User: The target is a DUF3077 domain-containing protein from Pseudomonadota: MSATRLRTQAQEFGYSSGQALFSVNKGFDMIDALEHASSLLDIASKLTLNVACETAGSNEAHAAQHLSEMAKALVDACIGGAIAGKGGAQ

The starting design is a 68-residue minibinder: MSEEIIEAMEKIIDDFDDDDDDDVFALKFLDKLREFLNTDPDDQEYLLKLQKIAAKFIRKIRRKRRKK

Where do they meet?

Advisor: Binder helix 2 lies against target residues including M30, K72, V75 and I79. Helix 3 follows the target from D29 to L49, meeting both hydrophobic and acidic side chains. All structures and effects on binding here are computed, not measured.

User: The first candidate has R to Y at position 34 and A to V at position 55. R34 rests on target I79, while A55 grazes target S38. What happens?

Advisor: It ranks lower, so the starting design remains the parent, the best design so far and the base for further mutations. No reliable pose emerges to explain why.

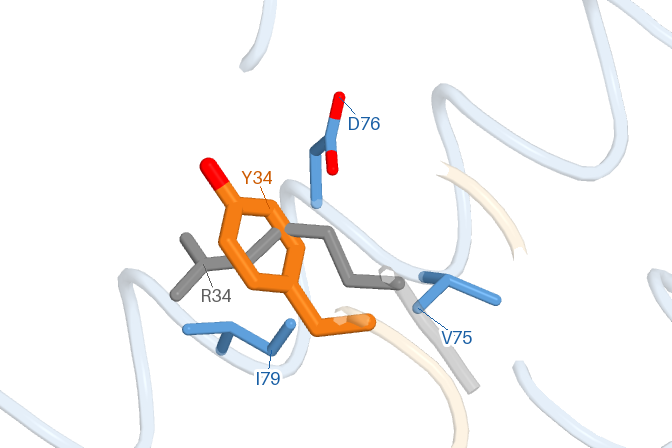
R to Y at position 34 near target V75, D76 and I79, with the old side chain gray, the new orange and target residues blue. In every panel, a dashed line is a polar contact in that particular model; the discussion ignores those that don't recur across predictions.

User: What about Q to A at position 44, which touches target T48 and L49, with A to D at position 55, beside target S38?

Advisor: The pair is predicted to be beneficial and is carried forward. Binder A44 keeps those contacts and D55 hydrogen-bonds to target S38, though binder R62 loses its salt bridge to target D32. The new bond may help, but neither mutation is isolated.

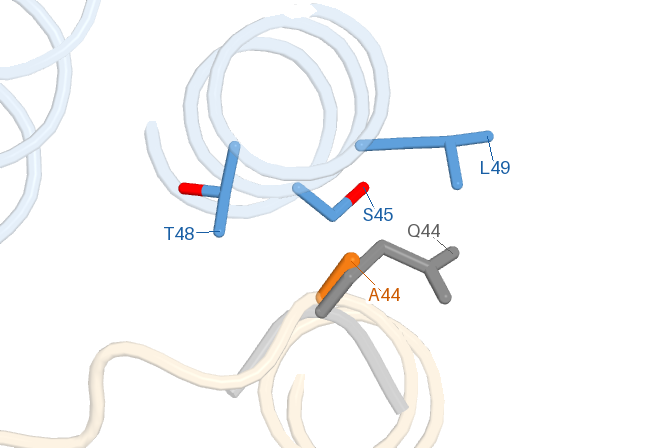
Q to A at position 44, with target S45, T48 and L49.

User: Next come D to M at position 22, against target S2 and A3, and F to W at position 57, against target L34.

Advisor: This candidate ranks lower. M22 only brushes target S2, while W57 reaches target M30 as well as L34. Lost packing at 22 or excess bulk at 57 could be responsible.

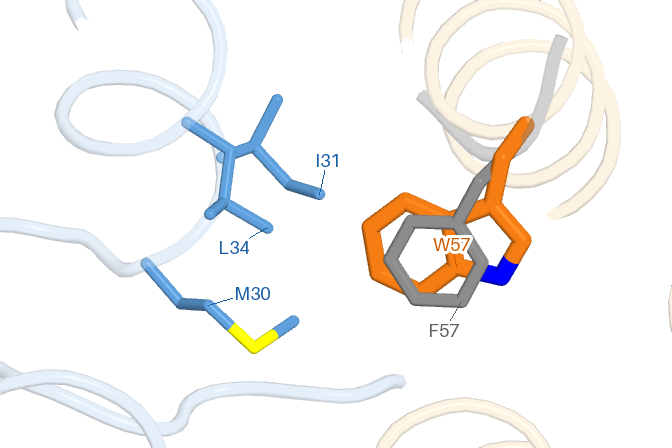
F to W at position 57, with target M30, I31 and L34.

User: And D to F at position 55, where the aspartate hydrogen-bonds to target S38?

Advisor: That is predicted to be deleterious. F55 finds no lasting contact, and its ring cannot replace the hydrogen bond, suggesting that this spot suits a small polar partner for the serine.

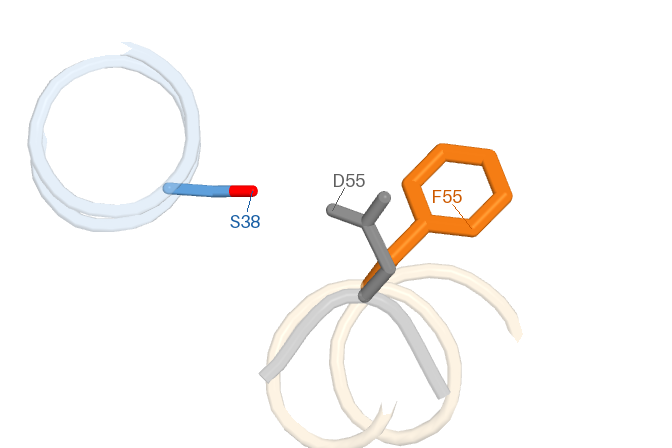
D to F at position 55, with target S38.

User: Suppose Q to R at position 51 accompanies D to A at position 55. Both old residues hydrogen-bond to target S38, and Q51 also touches target L41 and D42.

Advisor: The design is less likely to bind, by the model. R51 forms a salt bridge with target D42, which apparently cannot repay losing both bonds to the serine and its packing against L41.

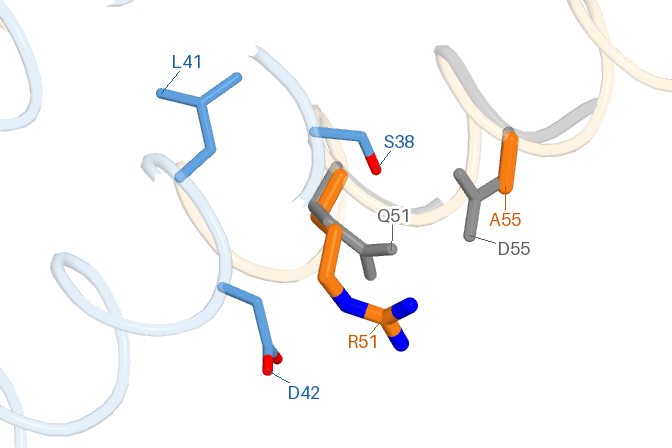
Q to R at position 51 and D to A at position 55, with target S38, L41 and D42.

User: In helix 3, I61 sits on target I31. How does I to M at position 61 fare?

Advisor: It ranks higher and becomes the parent. M61 keeps target I31 and adds A3 and T4, probably because methionine is longer and more flexible. Binder R62 also regains its salt bridge to target D32.

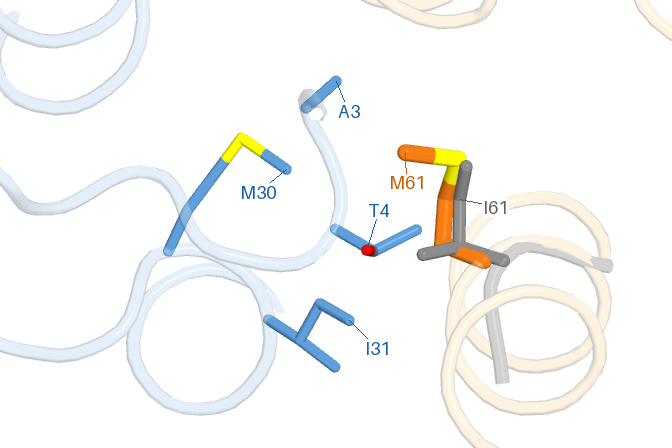
I to M at position 61, with target A3, T4, M30 and I31.

User: Consider D to A at position 23 with R to E at position 65. D23 hydrogen-bonds to the target backbone at A3. R65 does so at T4, touches target I31 and pairs with D29, close to positive R5.

Advisor: The combination is predicted to be neutral, so the parent stays. A23 nestles against target L6 and K86, while E65 puts a negative charge beside target D29. A gain and a loss may cancel.

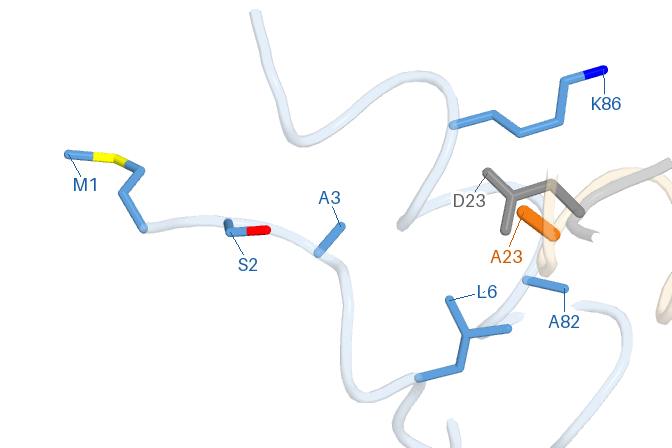
D to A at position 23, with target A3, L6 and K86.

User: What of L to P at position 33, where helix 2 meets target V75?

Advisor: It ranks far lower. P33 makes no stable target contact, and proline, lacking a backbone amide hydrogen, probably disrupts the helix too.

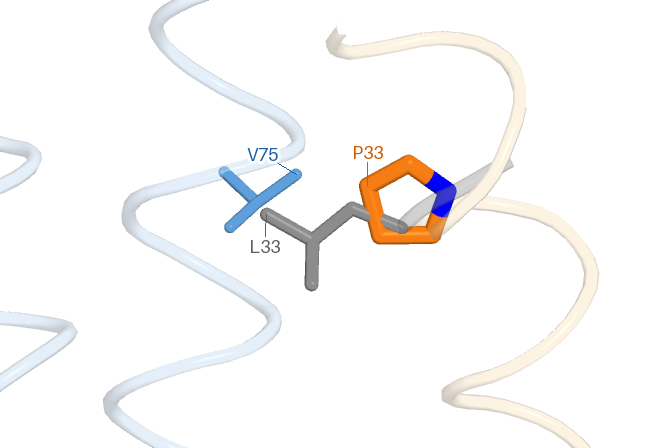
L to P at position 33, with target V75.

User: Now D to A at position 23 comes with Q to K at position 51. D23 bonds to target A3, and Q51 contacts target S38, L41 and D42.

Advisor: This candidate is more likely to bind, by the model, and both mutations are kept. A23 again meets target L6 and K86. Unlike the earlier arginine, K51 preserves the hydrogen bond to target S38, and its charge may suit nearby D42. Their separate contributions are unknown.

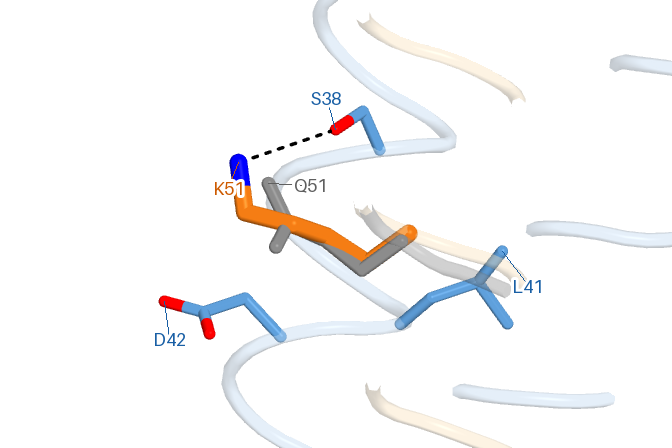
Q to K at position 51, with target S38, L41 and D42.

User: Binder N38 hydrogen-bonds to target K72. What does N to S at position 38 do?

Advisor: It ranks about level with the parent, which stays. The shorter serine scarcely reaches K72, so that bond seems dispensable.

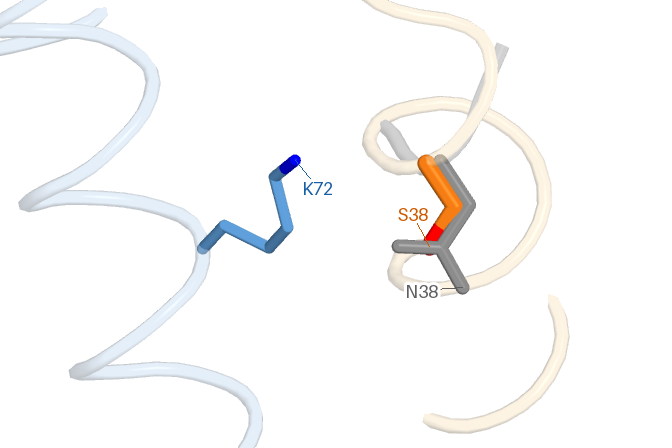
N to S at position 38, with target K72.

User: How about L to R at both positions 27 and 50? L27 lies against target I79, A82 and I83, and L50 skims target L41.

Advisor: The pair is predicted to be strongly deleterious, with no dependable pose. Placing charges against hydrophobic surfaces is a plausible cause, though either mutation could dominate.

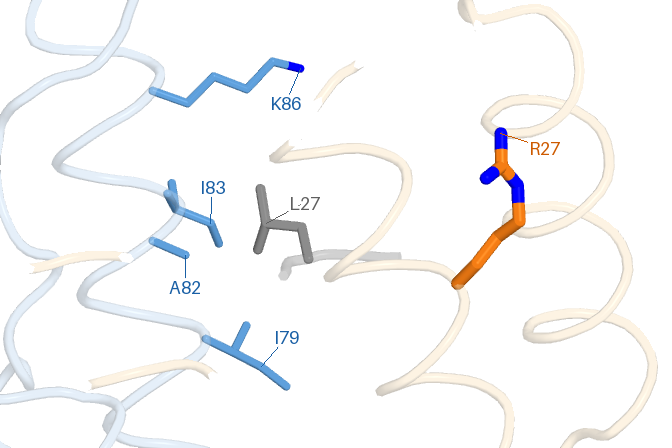
L to R at position 27, overlaid on the parent's pose, with target I79, A82, I83 and K86.

User: Take L to K at position 30 with D to E at position 42. L30 contacts target L34, V75, C78 and I79, while binder D42, in a loop, grazes target T48.

Advisor: By the model, this is far less likely to bind, and its placement is uncertain. Burying lysine in a hydrophobic cluster seems a likelier cause than the conservative loop mutation, but they are not separated.

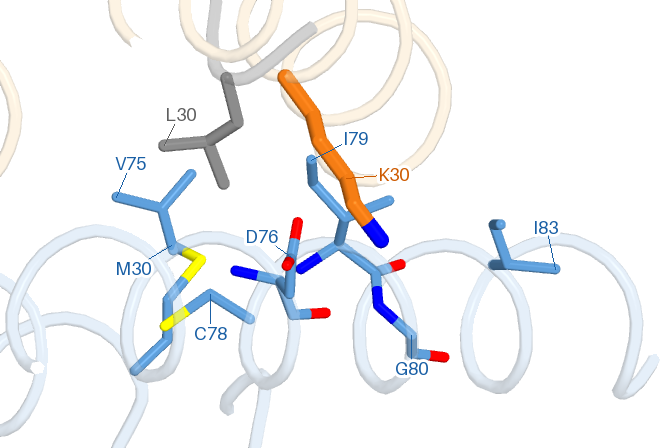
L to K at position 30, overlaid on the parent's pose, with target V75, C78 and I79.

User: What about A to L at position 54 and K to Q at position 68? Neither old residue consistently touches the target.

Advisor: They are predicted to be beneficial together, giving a new parent. L54 reaches from helix 3 to target L34, A37 and S38, while terminal Q68 stays uninvolved. Leucine plausibly fills space that alanine leaves empty, although it is not assessed alone.

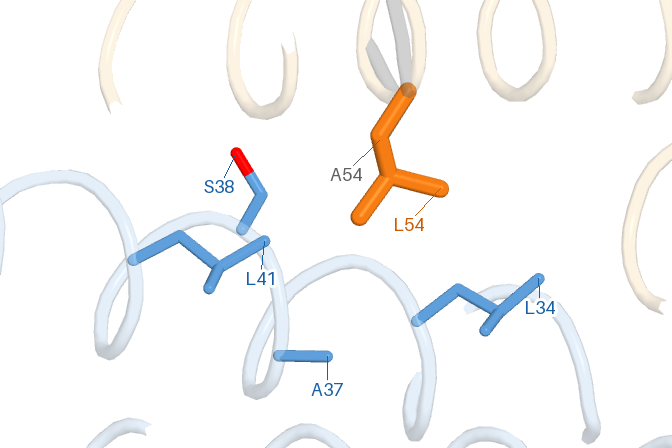
A to L at position 54, with target L34, A37, S38 and L41.

User: And K to I at position 60, a helix 3 residue without lasting target contact?

Advisor: The predicted effect is neutral, and the parent is unchanged. I60 also stays off the target, which probably explains this, despite some shifted contacts elsewhere.

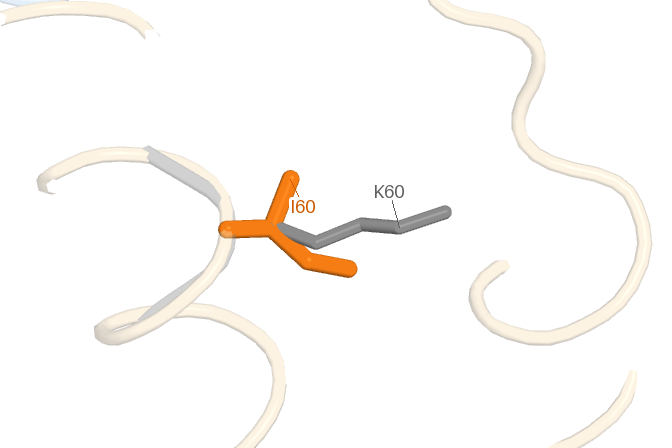
K to I at position 60, with no target residue near enough to draw.

User: Next are E to A at position 7, off the interface in helix 1, and V to S at position 24, which brushes target K86.

Advisor: The candidate ranks about the same and is not kept. A7 remains out of contact, and S24 hydrogen-bonds to target K86. Such a peripheral bond may offer little over bonding to water.

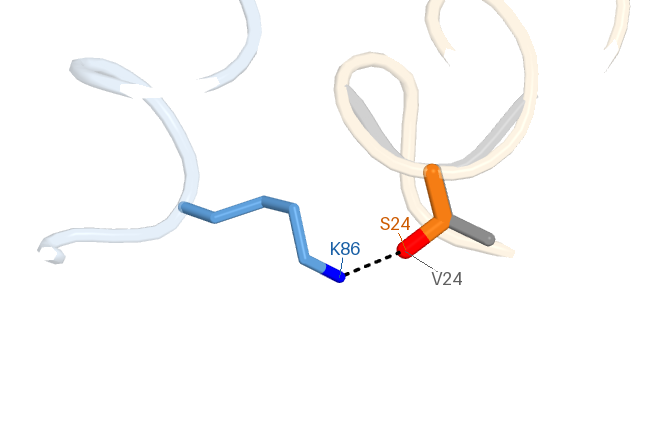
V to S at position 24, with target K86.

User: What follows from D to S at position 31 and L to E at position 37? D31 skims target I79, and L37 leans on target K72.

Advisor: This one ranks lower. S31 still skims I79, but E37 only grazes target K72 and V75, and binder D40 loses its salt bridge to K72. Leucine's packing may serve that lysine better than another acid does.

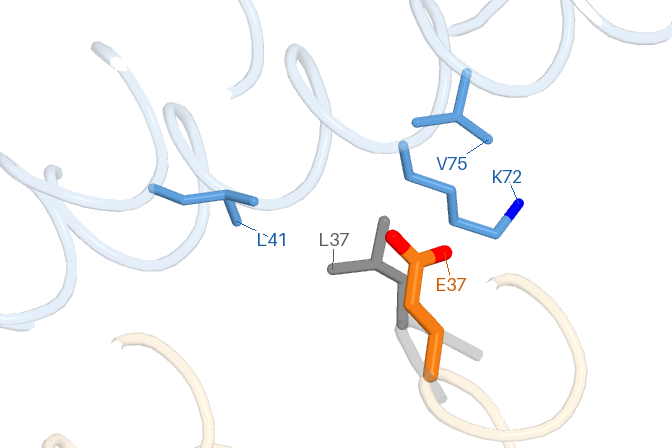
L to E at position 37, with target L41, K72 and V75.

User: How about L to K at position 47 with L to G at position 54? L47 covers target A44, S45 and T48, and L54 covers target L34, A37 and S38.

Advisor: The mutations are predicted to be severely deleterious. K47 retains only target S45, G54 loses the leucine's contacts, and binder K51 no longer bonds to target S38. Lost hydrophobic packing and a helix loosened by glycine could both contribute.

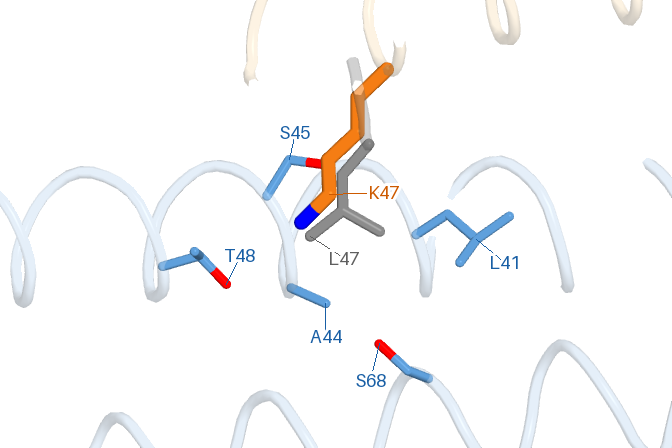
L to K at position 47, with target A44, S45 and T48.

User: Which design is best overall?

Advisor: The one carrying A23, A44, K51, L54, D55, M61 and Q68, which ranks far higher than the start and has a confidently predicted interface. Its sequence is: MSEEIIEAMEKIIDDFDDDDDDAVFALKFLDKLREFLNTDPDDAEYLLKLKKILDKFIRKMRRKRRKQ

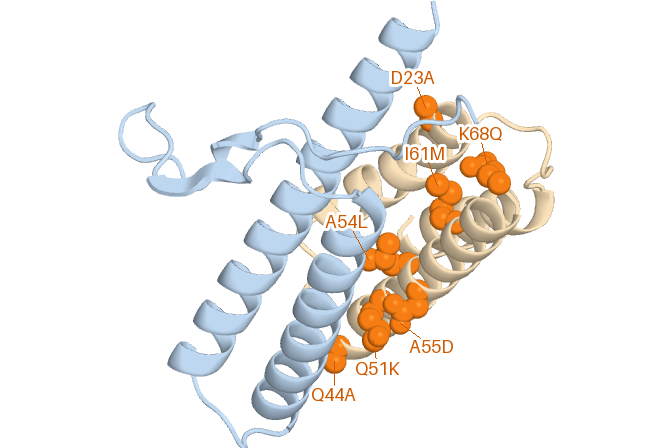
The whole final complex, with the target pale blue, the binder pale orange and side chains that differ from the start as orange spheres.

User: What does this target want from a binder?

Advisor: The predictions favor a hydrophobic face across two helices. Binder L27, L30 and L33 cover the target from V75 to I83, and L37 rests on target K72. Binder L47, L50, L54, F57 and I58 follow the target from L34 to T48, with flexible M61 on target I31. Small alanines suffice at binder positions 23 and 44.

Around that face, the favored polar residues match specific partners: binder K51 and D55 hydrogen-bond to target S38, while binder R34, D40, R62 and R65 pair with opposite charges. Mutations at binder positions 7, 24, 38 and 60 make little predicted difference.

The predictions disfavor proline at 33 and phenylalanine at 55. Judging from paired mutations, they also favor keeping a substantial hydrophobic side chain at 54 and keeping charges out of the interface leucine positions.